Biochemist: An asparagine on a helix sits at the heart of this site, touched by two loops of our nanobody. The target is an MmcQ/YjbR family DNA-binding protein from Chitinophaga.

Its sequence is: MSHSYNSGWPADVYLCDMVTVNTFRRICLSLPEVEEVLHWGHPAFRTKRKIFTTLREQERRANFGFTPQEQAAFCQADSESFFPVEGGWGRQGWTTVDLQKVEEAMLSNAIQSAWYGAAPPKLQAAWREKNGL

The starting nanobody is: EVQLVESGGGLVQPGRSLTLSCAASGFTFSNRVVGWYRQAPGKQRELVAAILKSQTVYADSVKGRFTISRDNAKNSIYLQMNSLRPEDTALYYCAAGLHLSVDNVDYWGQGTQVTVSS

The two are predicted to dock like this:
């Protein structure tokens, strides 16, 4: 068994920051009909319907346009990495992820979940069919 | 058709253990987000534990006490629940889908009741 999740605290922080930002962008752009745009000076990713995530590269954070139920699930599953955005946006479901703490499988699922909610119904159906649903 | 069938619930005293099982038919667990959710009376359904690829995740309230596992040969998942507390009392649901979230779960079981009472 060569996968280790028991790295030292300082080492985990340093190892994640640059690769995680590049990984975040790559996952977003791998999804169907995603466009990167500039939103208030920051990279954001959208479908034709709406922006589903924004990226704060310098802070190593991203924000997701989750439903309240999605926010609850991700914050419950990984409270060290996911937390609501402050104020009214957070009460509506917008959720911050700390890219330096989140593991890739969780991050990928979070991105896909936010994208799915922003995808038009035909795209949602195609995604489900492609994945055997 | 897809079916998820839970079993293993019951009435137990605090501090005791239970193992929940969920068997799937009509699809394969190995390439889905699969997990356990629970709903106590008057509360919203919440995540307990899930498997995403090789990563297991747990709600903070159950970390260290509950263990989720998957047996791909039996197309089943399990929840080992140790050190049970009264607040663990709930209807426990097996769930599967592409995404981690109650509103993105594609398949639900019917639920199995766990009651922890002194």
């Amino acid at each position: 068994m060569s996968h280790s999740y028991n790295s030292g605290w300082p080492a985990d922080v340093y190892l994640c920051d640059m690769v995680t930002v590049n990984t975040f962008r790559r996952i977003c752009l791998s999804l169907p009909e995603v466009e990167e745009v500039l939103h208030w000076g920051h990279p954001a990713f959208r479908t034709k319907r709406k922006i589903f995530t924004t990226l704060r590269e310098q802070e190593r954070r991203a924000n997701f346009g989750f439903t309240p139920q999605e926010q609850a699930a991700f914050c419950q599953a990984d409270s060290e990495s996911f937390f609501p955005v402050e104020g009214g946006w957070g009460r509506q479901g917008w959720t911050t992820v700390d890219l330096q703490k989140v593991e890739e499988a969780m991050l990928s699922n979070a991105i896909q979940s936010a994208w799915y909610g922003a995808a038009p119904p035909k795209l949602q159906a195609a995604w489900r069919e492609k994945n055997g649903l | 058709e897809v079916q998820l069938v839970e079993s293993g619930g019951g009435l137990v005293q605090p501090g005791r253990s239970l193992t929940l099982s969920c068997a799937a038919s009509g699809f394969t667990f190995s390439n889905r987000v699969v997990g356990w959710y629970r709903q106590a009376p008057g509360k919203q359904r919440e995540l307990v534990a899930a498997i995403l690829k090789s990563q297991t995740v747990y709600a903070d309230s159950v970390k260290g006490r509950f263990t989720i596992s998957r047996d791909n040969a039996k197309n089943s998942i399990y929840l080992q629940m140790n050190s049970l507390r009264p607040e663990d009392t709930a209807l426990y649901y097996c769930a599967a889908g592409l995404h981690l979230s109650v509103d993105n779960v594609d398949y639900w079981g019917q639920g199995t009741q766990v009651t922890v009472s002194s």

Structural biologist: That is target N109, numbering each chain sequentially rather than by an antibody scheme. All structures and binding effects here are computed, so experiments might show otherwise.

Biochemist: Explain what L to V at binder position 52 does to binding.

Structural biologist: It greatly enhances predicted binding. In CDR2, L52 rests against target M106 and N109. Valine keeps both and adds A105, while binder K53 and Q55 gain packing on A105 and M106, respectively. The shorter side chain probably lets the loop settle closer. This variant becomes the current lead.

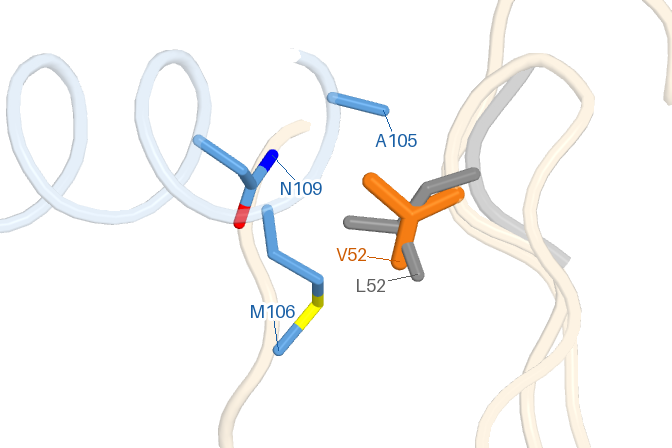
L to V at position 52, with the old side chain gray, the new one orange, and target A105, M106 and N109 blue. Each close-up shows one of several predicted models, with close polar atoms joined by dashes; the text counts only contacts that most of the models share.

Biochemist: Identify the impact of L to Y at position 98.

Structural biologist: Predicted binding strength drops sharply. L98, in CDR3, touches target N131 and L133, and its backbone hydrogen-bonds to N109. With tyrosine no reliable binding arrangement emerges, perhaps because the ring is too bulky.

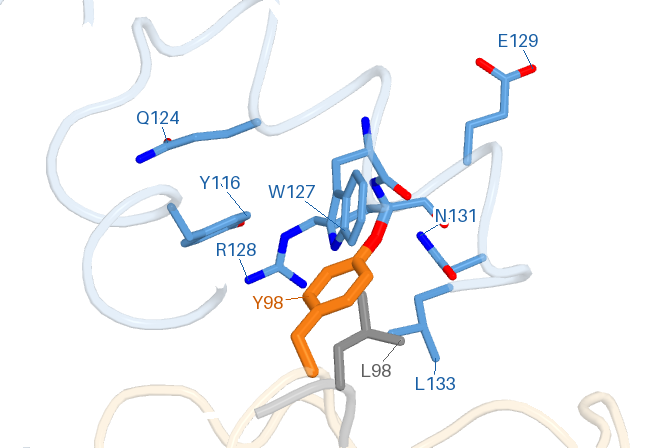
L to Y at position 98, near target W127, N131 and L133.

Biochemist: What does L to R at position 100 do to affinity?

Structural biologist: It lowers expected affinity substantially. L100 lies on a hydrophobic patch of target A73, F74 and M106, its backbone bonding to N109. The variant cannot be placed confidently, plausibly because burying a charge there is costly.

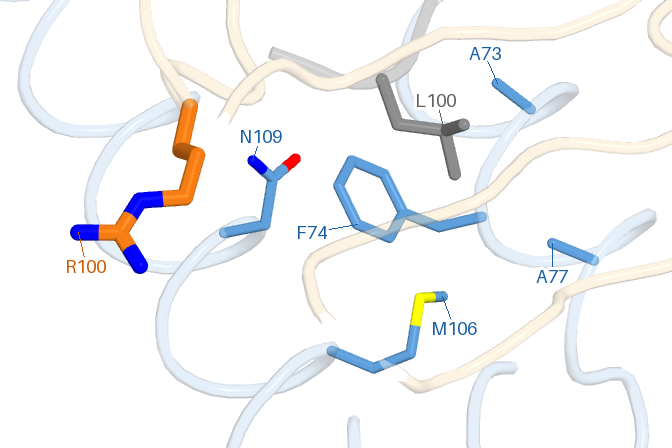
L to R at position 100, overlaid on the earlier pose beside target A73, F74 and M106.

Biochemist: Characterise the combination of V to H at position 33, L to Y at 98, and D to L at both 103 and 106.

Structural biologist: Very unfavourable: modelled binding suffers. V33 only grazes the target, but D103 hydrogen-bonds to target T67 and D106 forms a salt bridge with R128, which leucines cannot do. The variant's placement is uncertain, and the tyrosine alone already has that effect.

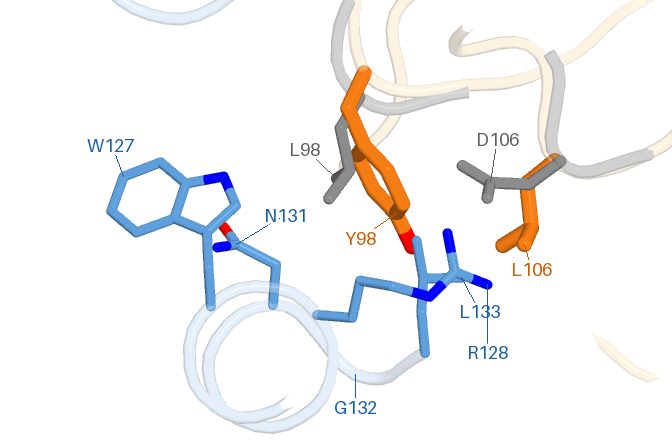
L to Y at position 98 and D to L at 106, overlaid on the earlier pose near target R128 and L133.

Biochemist: Is S to D at position 101 an improvement or a regression?

Structural biologist: A large predicted regression. S101 hydrogen-bonds to the backbone of target Q69 and E70 and leans on E70. Aspartate yields no dependable pose, and repulsion from that glutamate may contribute.

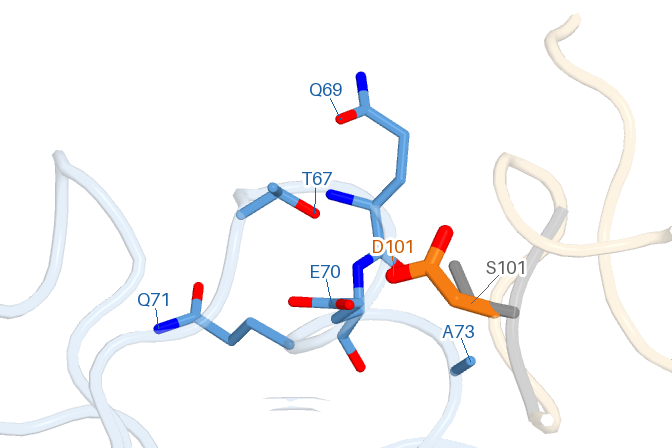
S to D at position 101, overlaid on the earlier pose near target Q69 and E70.

Biochemist: Explain the effect of V to F at position 57, Y to R at 58, H to L at 99 and D to Q at 106.

Structural biologist: Together they badly impair predicted binding. F57 adds contact with target D78, and R58 stays peripheral. L99 touches target W127 but lacks histidine's hydrogen bond to it, and Q106 loses the R128 salt bridge. Binder R32 and Q55 also lose hydrogen bonds. Extra packing apparently cannot replace these polar links, though no single substitution can be blamed.

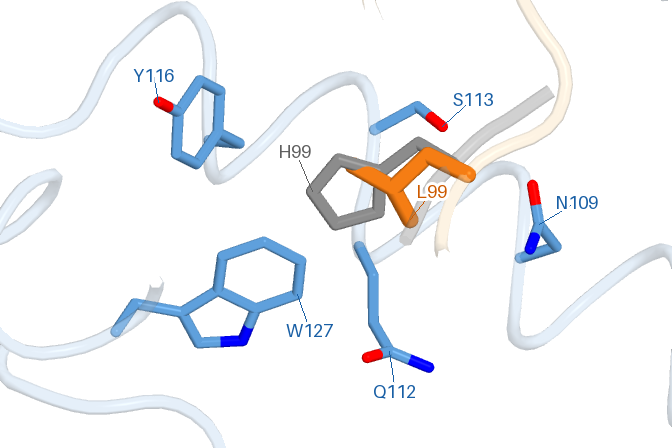
H to L at position 99, near target Q112, S113, Y116 and W127.

Biochemist: Identify the impact of V to N at position 52, A to I at 59, D to A at 103 and N to Y at 104.

Structural biologist: Computed binding strength falls steeply, leaving the pose unresolved. A59 is marginal, but the other substitutions may disturb V52's packing and the hydrogen bonds from D103 and N104 to target T67 and E70.

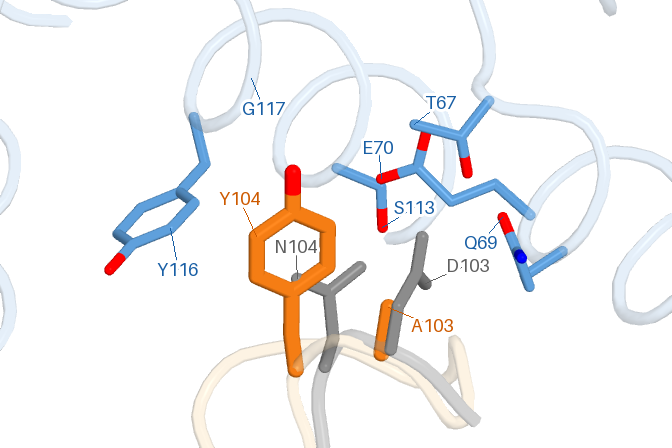
N to Y at position 104 and D to A at 103, near target T67, E70 and Y116.

Biochemist: What happens to affinity with K to S at position 53, L to D at 100, S to L at 101 and N to D at 104?

Structural biologist: Predicted affinity is much lower. The new contacts are unclear, but the old pose would put one acid on the hydrophobic patch around target F74 and another beside E70. Either could hurt.

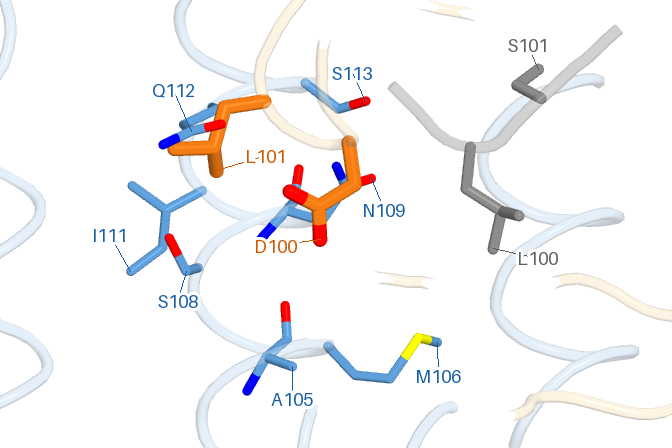
L to D at position 100 and S to L at 101, overlaid on the earlier pose with target M106, N109 and Q112.

Biochemist: Characterise V to E at position 52, S to H at 101, and D to N at both 103 and 106.

Structural biologist: Strongly unfavourable for predicted binding, with no convincing complex. Possible causes include a charge where V52 meets target M106, crowding at 101 and loss of the R128 salt bridge.

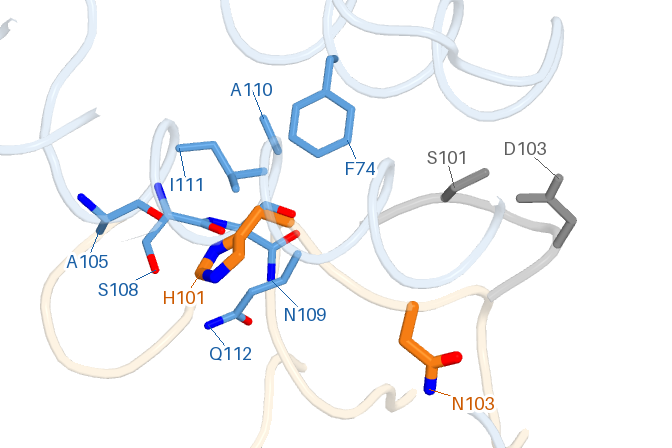
S to H at position 101 and D to N at 103, overlaid on the earlier pose with target F74, N109 and Q112.

Biochemist: Is T to K at position 56, with S to A at 101, N to R at 104 and V to I at 105, an improvement or a regression?

Structural biologist: A predicted improvement. Where N104 hydrogen-bonds to target E70, R104 forms a salt bridge and also reaches Y116. A101 gives up serine's hydrogen bonds but still touches E70, while positions 56 and 105 make no consistent contact before or after. The charge pairing is a likely contributor, though it is not isolated. All four join V52 in the current lead.

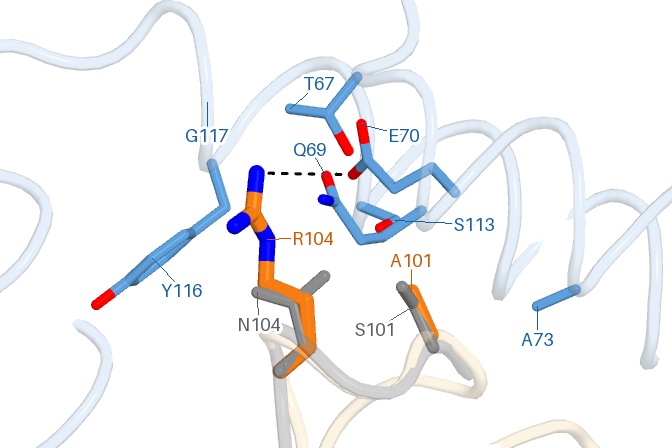
N to R at position 104 and S to A at 101, near target E70 and Y116.

Biochemist: Explain the effect of V to L at position 33, L to Y at 98, D to T at 103 and R to P at 104.

Structural biologist: They severely impair modelled binding, and no trustworthy pose remains. Proline cannot pair with target E70 and may distort CDR3, while Y98 is damaging even alone in the earlier lead.

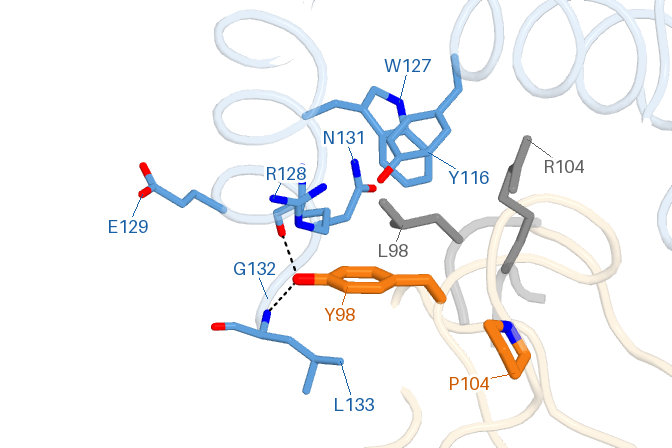
L to Y at position 98 and R to P at 104, near target Y116, N131 and L133.

Biochemist: Identify the impact of A to M at position 101.

Structural biologist: Expected binding strength decreases greatly. Alanine fits against target E70, whereas methionine leaves the docking uncertain. Taken with the aspartate result, this suggests there is little room.

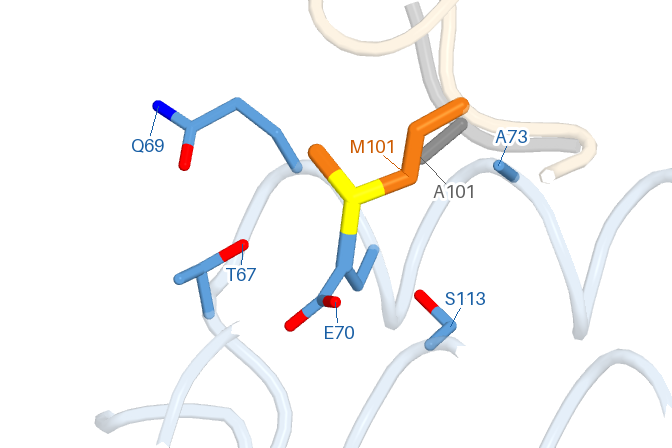
A to M at position 101, near target Q69, E70 and A73.

Biochemist: What does V to F at position 52 do to affinity?

Structural biologist: It lowers predicted affinity sharply. F52 keeps target N109 but loses A105 and M106. The nanobody shifts, separating its L47 from target Q76 and A77, and its K53 from A105. The ring seems too large for close approach.

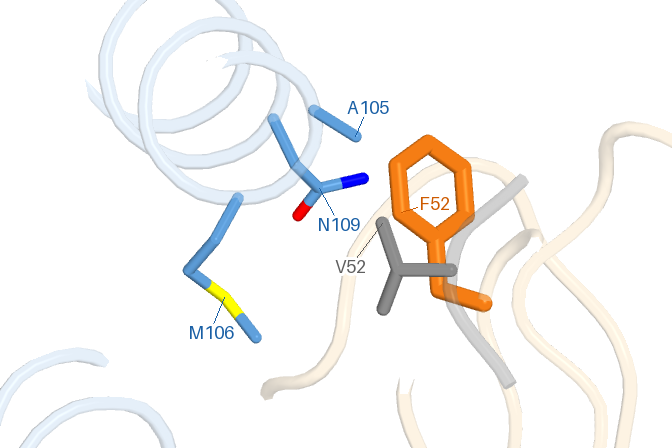
V to F at position 52, near target A105, M106 and N109.

Biochemist: Characterise R to Y at position 32, Q to R at 55, A to N at 101 and R to L at 104.

Structural biologist: Highly unfavourable for computed binding. In the current lead, R32 and Q55 hydrogen-bond to the target backbone at N131 and M106, and R104 pairs with E70. All three are replaced while 101 grows, and without a settled pose the causes cannot be separated.

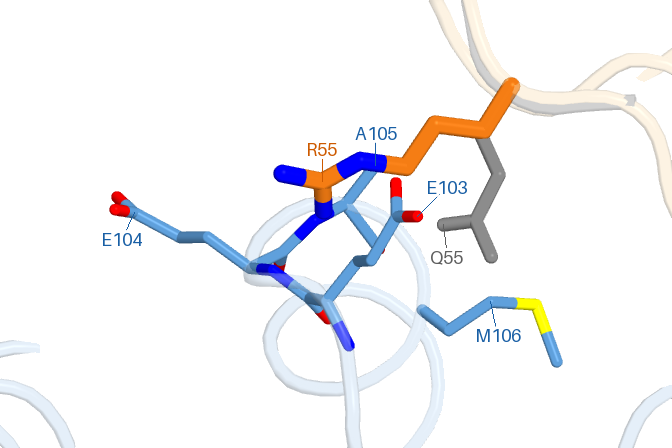
Q to R at position 55, overlaid on the earlier pose near target E103 and M106.

Biochemist: Is Y to V at position 58 an improvement or a regression?

Structural biologist: Neither; predicted binding is about level, and the current lead stays. Both side chains only brush target Q76 and A77. A backbone hydrogen bond to Q76 is lost at binder L47 and another gained at D60.

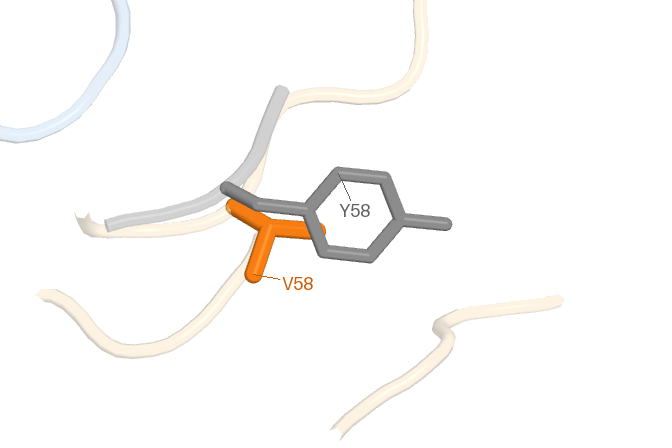
Y to V at position 58, with no target residue close enough to draw.

Biochemist: Explain what L to N at position 98 does.

Structural biologist: It greatly impairs predicted binding, leaving no well-defined pose. Asparagine is near leucine in size but polar, so the contact with target N131 and L133 probably needs hydrophobic character as well as fit.

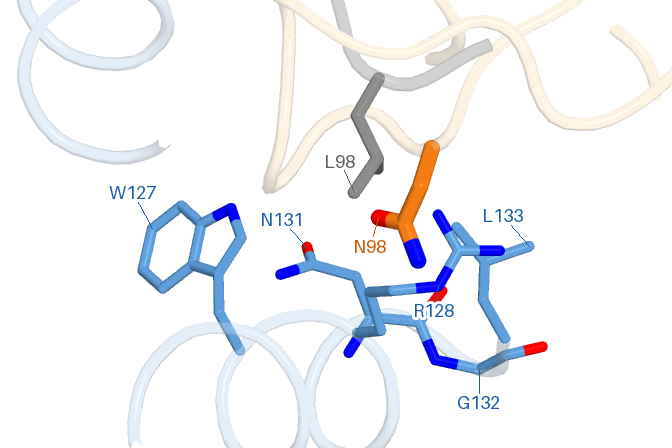
L to N at position 98, overlaid on the earlier pose near target N131 and L133.

Biochemist: Which design is best overall?

Structural biologist: The current lead, carrying V52, K56, A101, R104 and I105. Its interface is confidently modelled, and its predicted binding is far better than the starting design's.

Its sequence is: EVQLVESGGGLVQPGRSLTLSCAASGFTFSNRVVGWYRQAPGKQRELVAAIVKSQKVYADSVKGRFTISRDNAKNSIYLQMNSLRPEDTALYYCAAGLHLAVDRIDYWGQGTQVTVSS

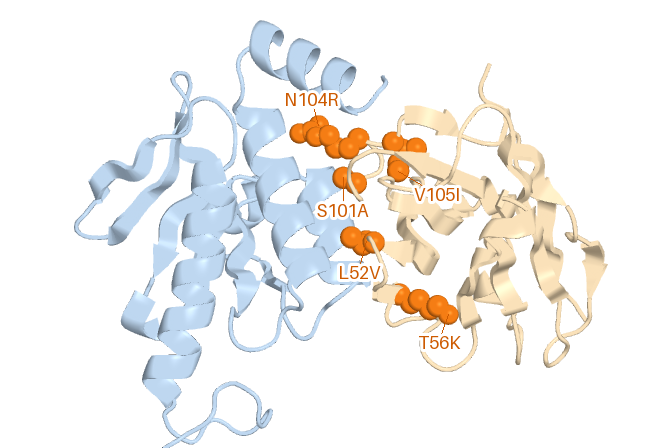
The final complex, with the target pale blue, the binder pale orange and the substituted side chains as orange spheres.

Biochemist: What does this target want from a binder?

Structural biologist: The predictions favour a compact hydrophobic residue at 52, leucines at 98 and 100 with their backbones bonded to target N109, and a small residue at 101. On the weaker evidence of combined substitutions, they also favour R104 and D106 opposite target E70 and R128, and keeping R32, Q55, H99 and D103. Position 58 tolerates valine as well as tyrosine. They disfavour aromatic bulk at 52 or 98, a polar residue at 98, charge at 100, and a large or acidic side chain at 101.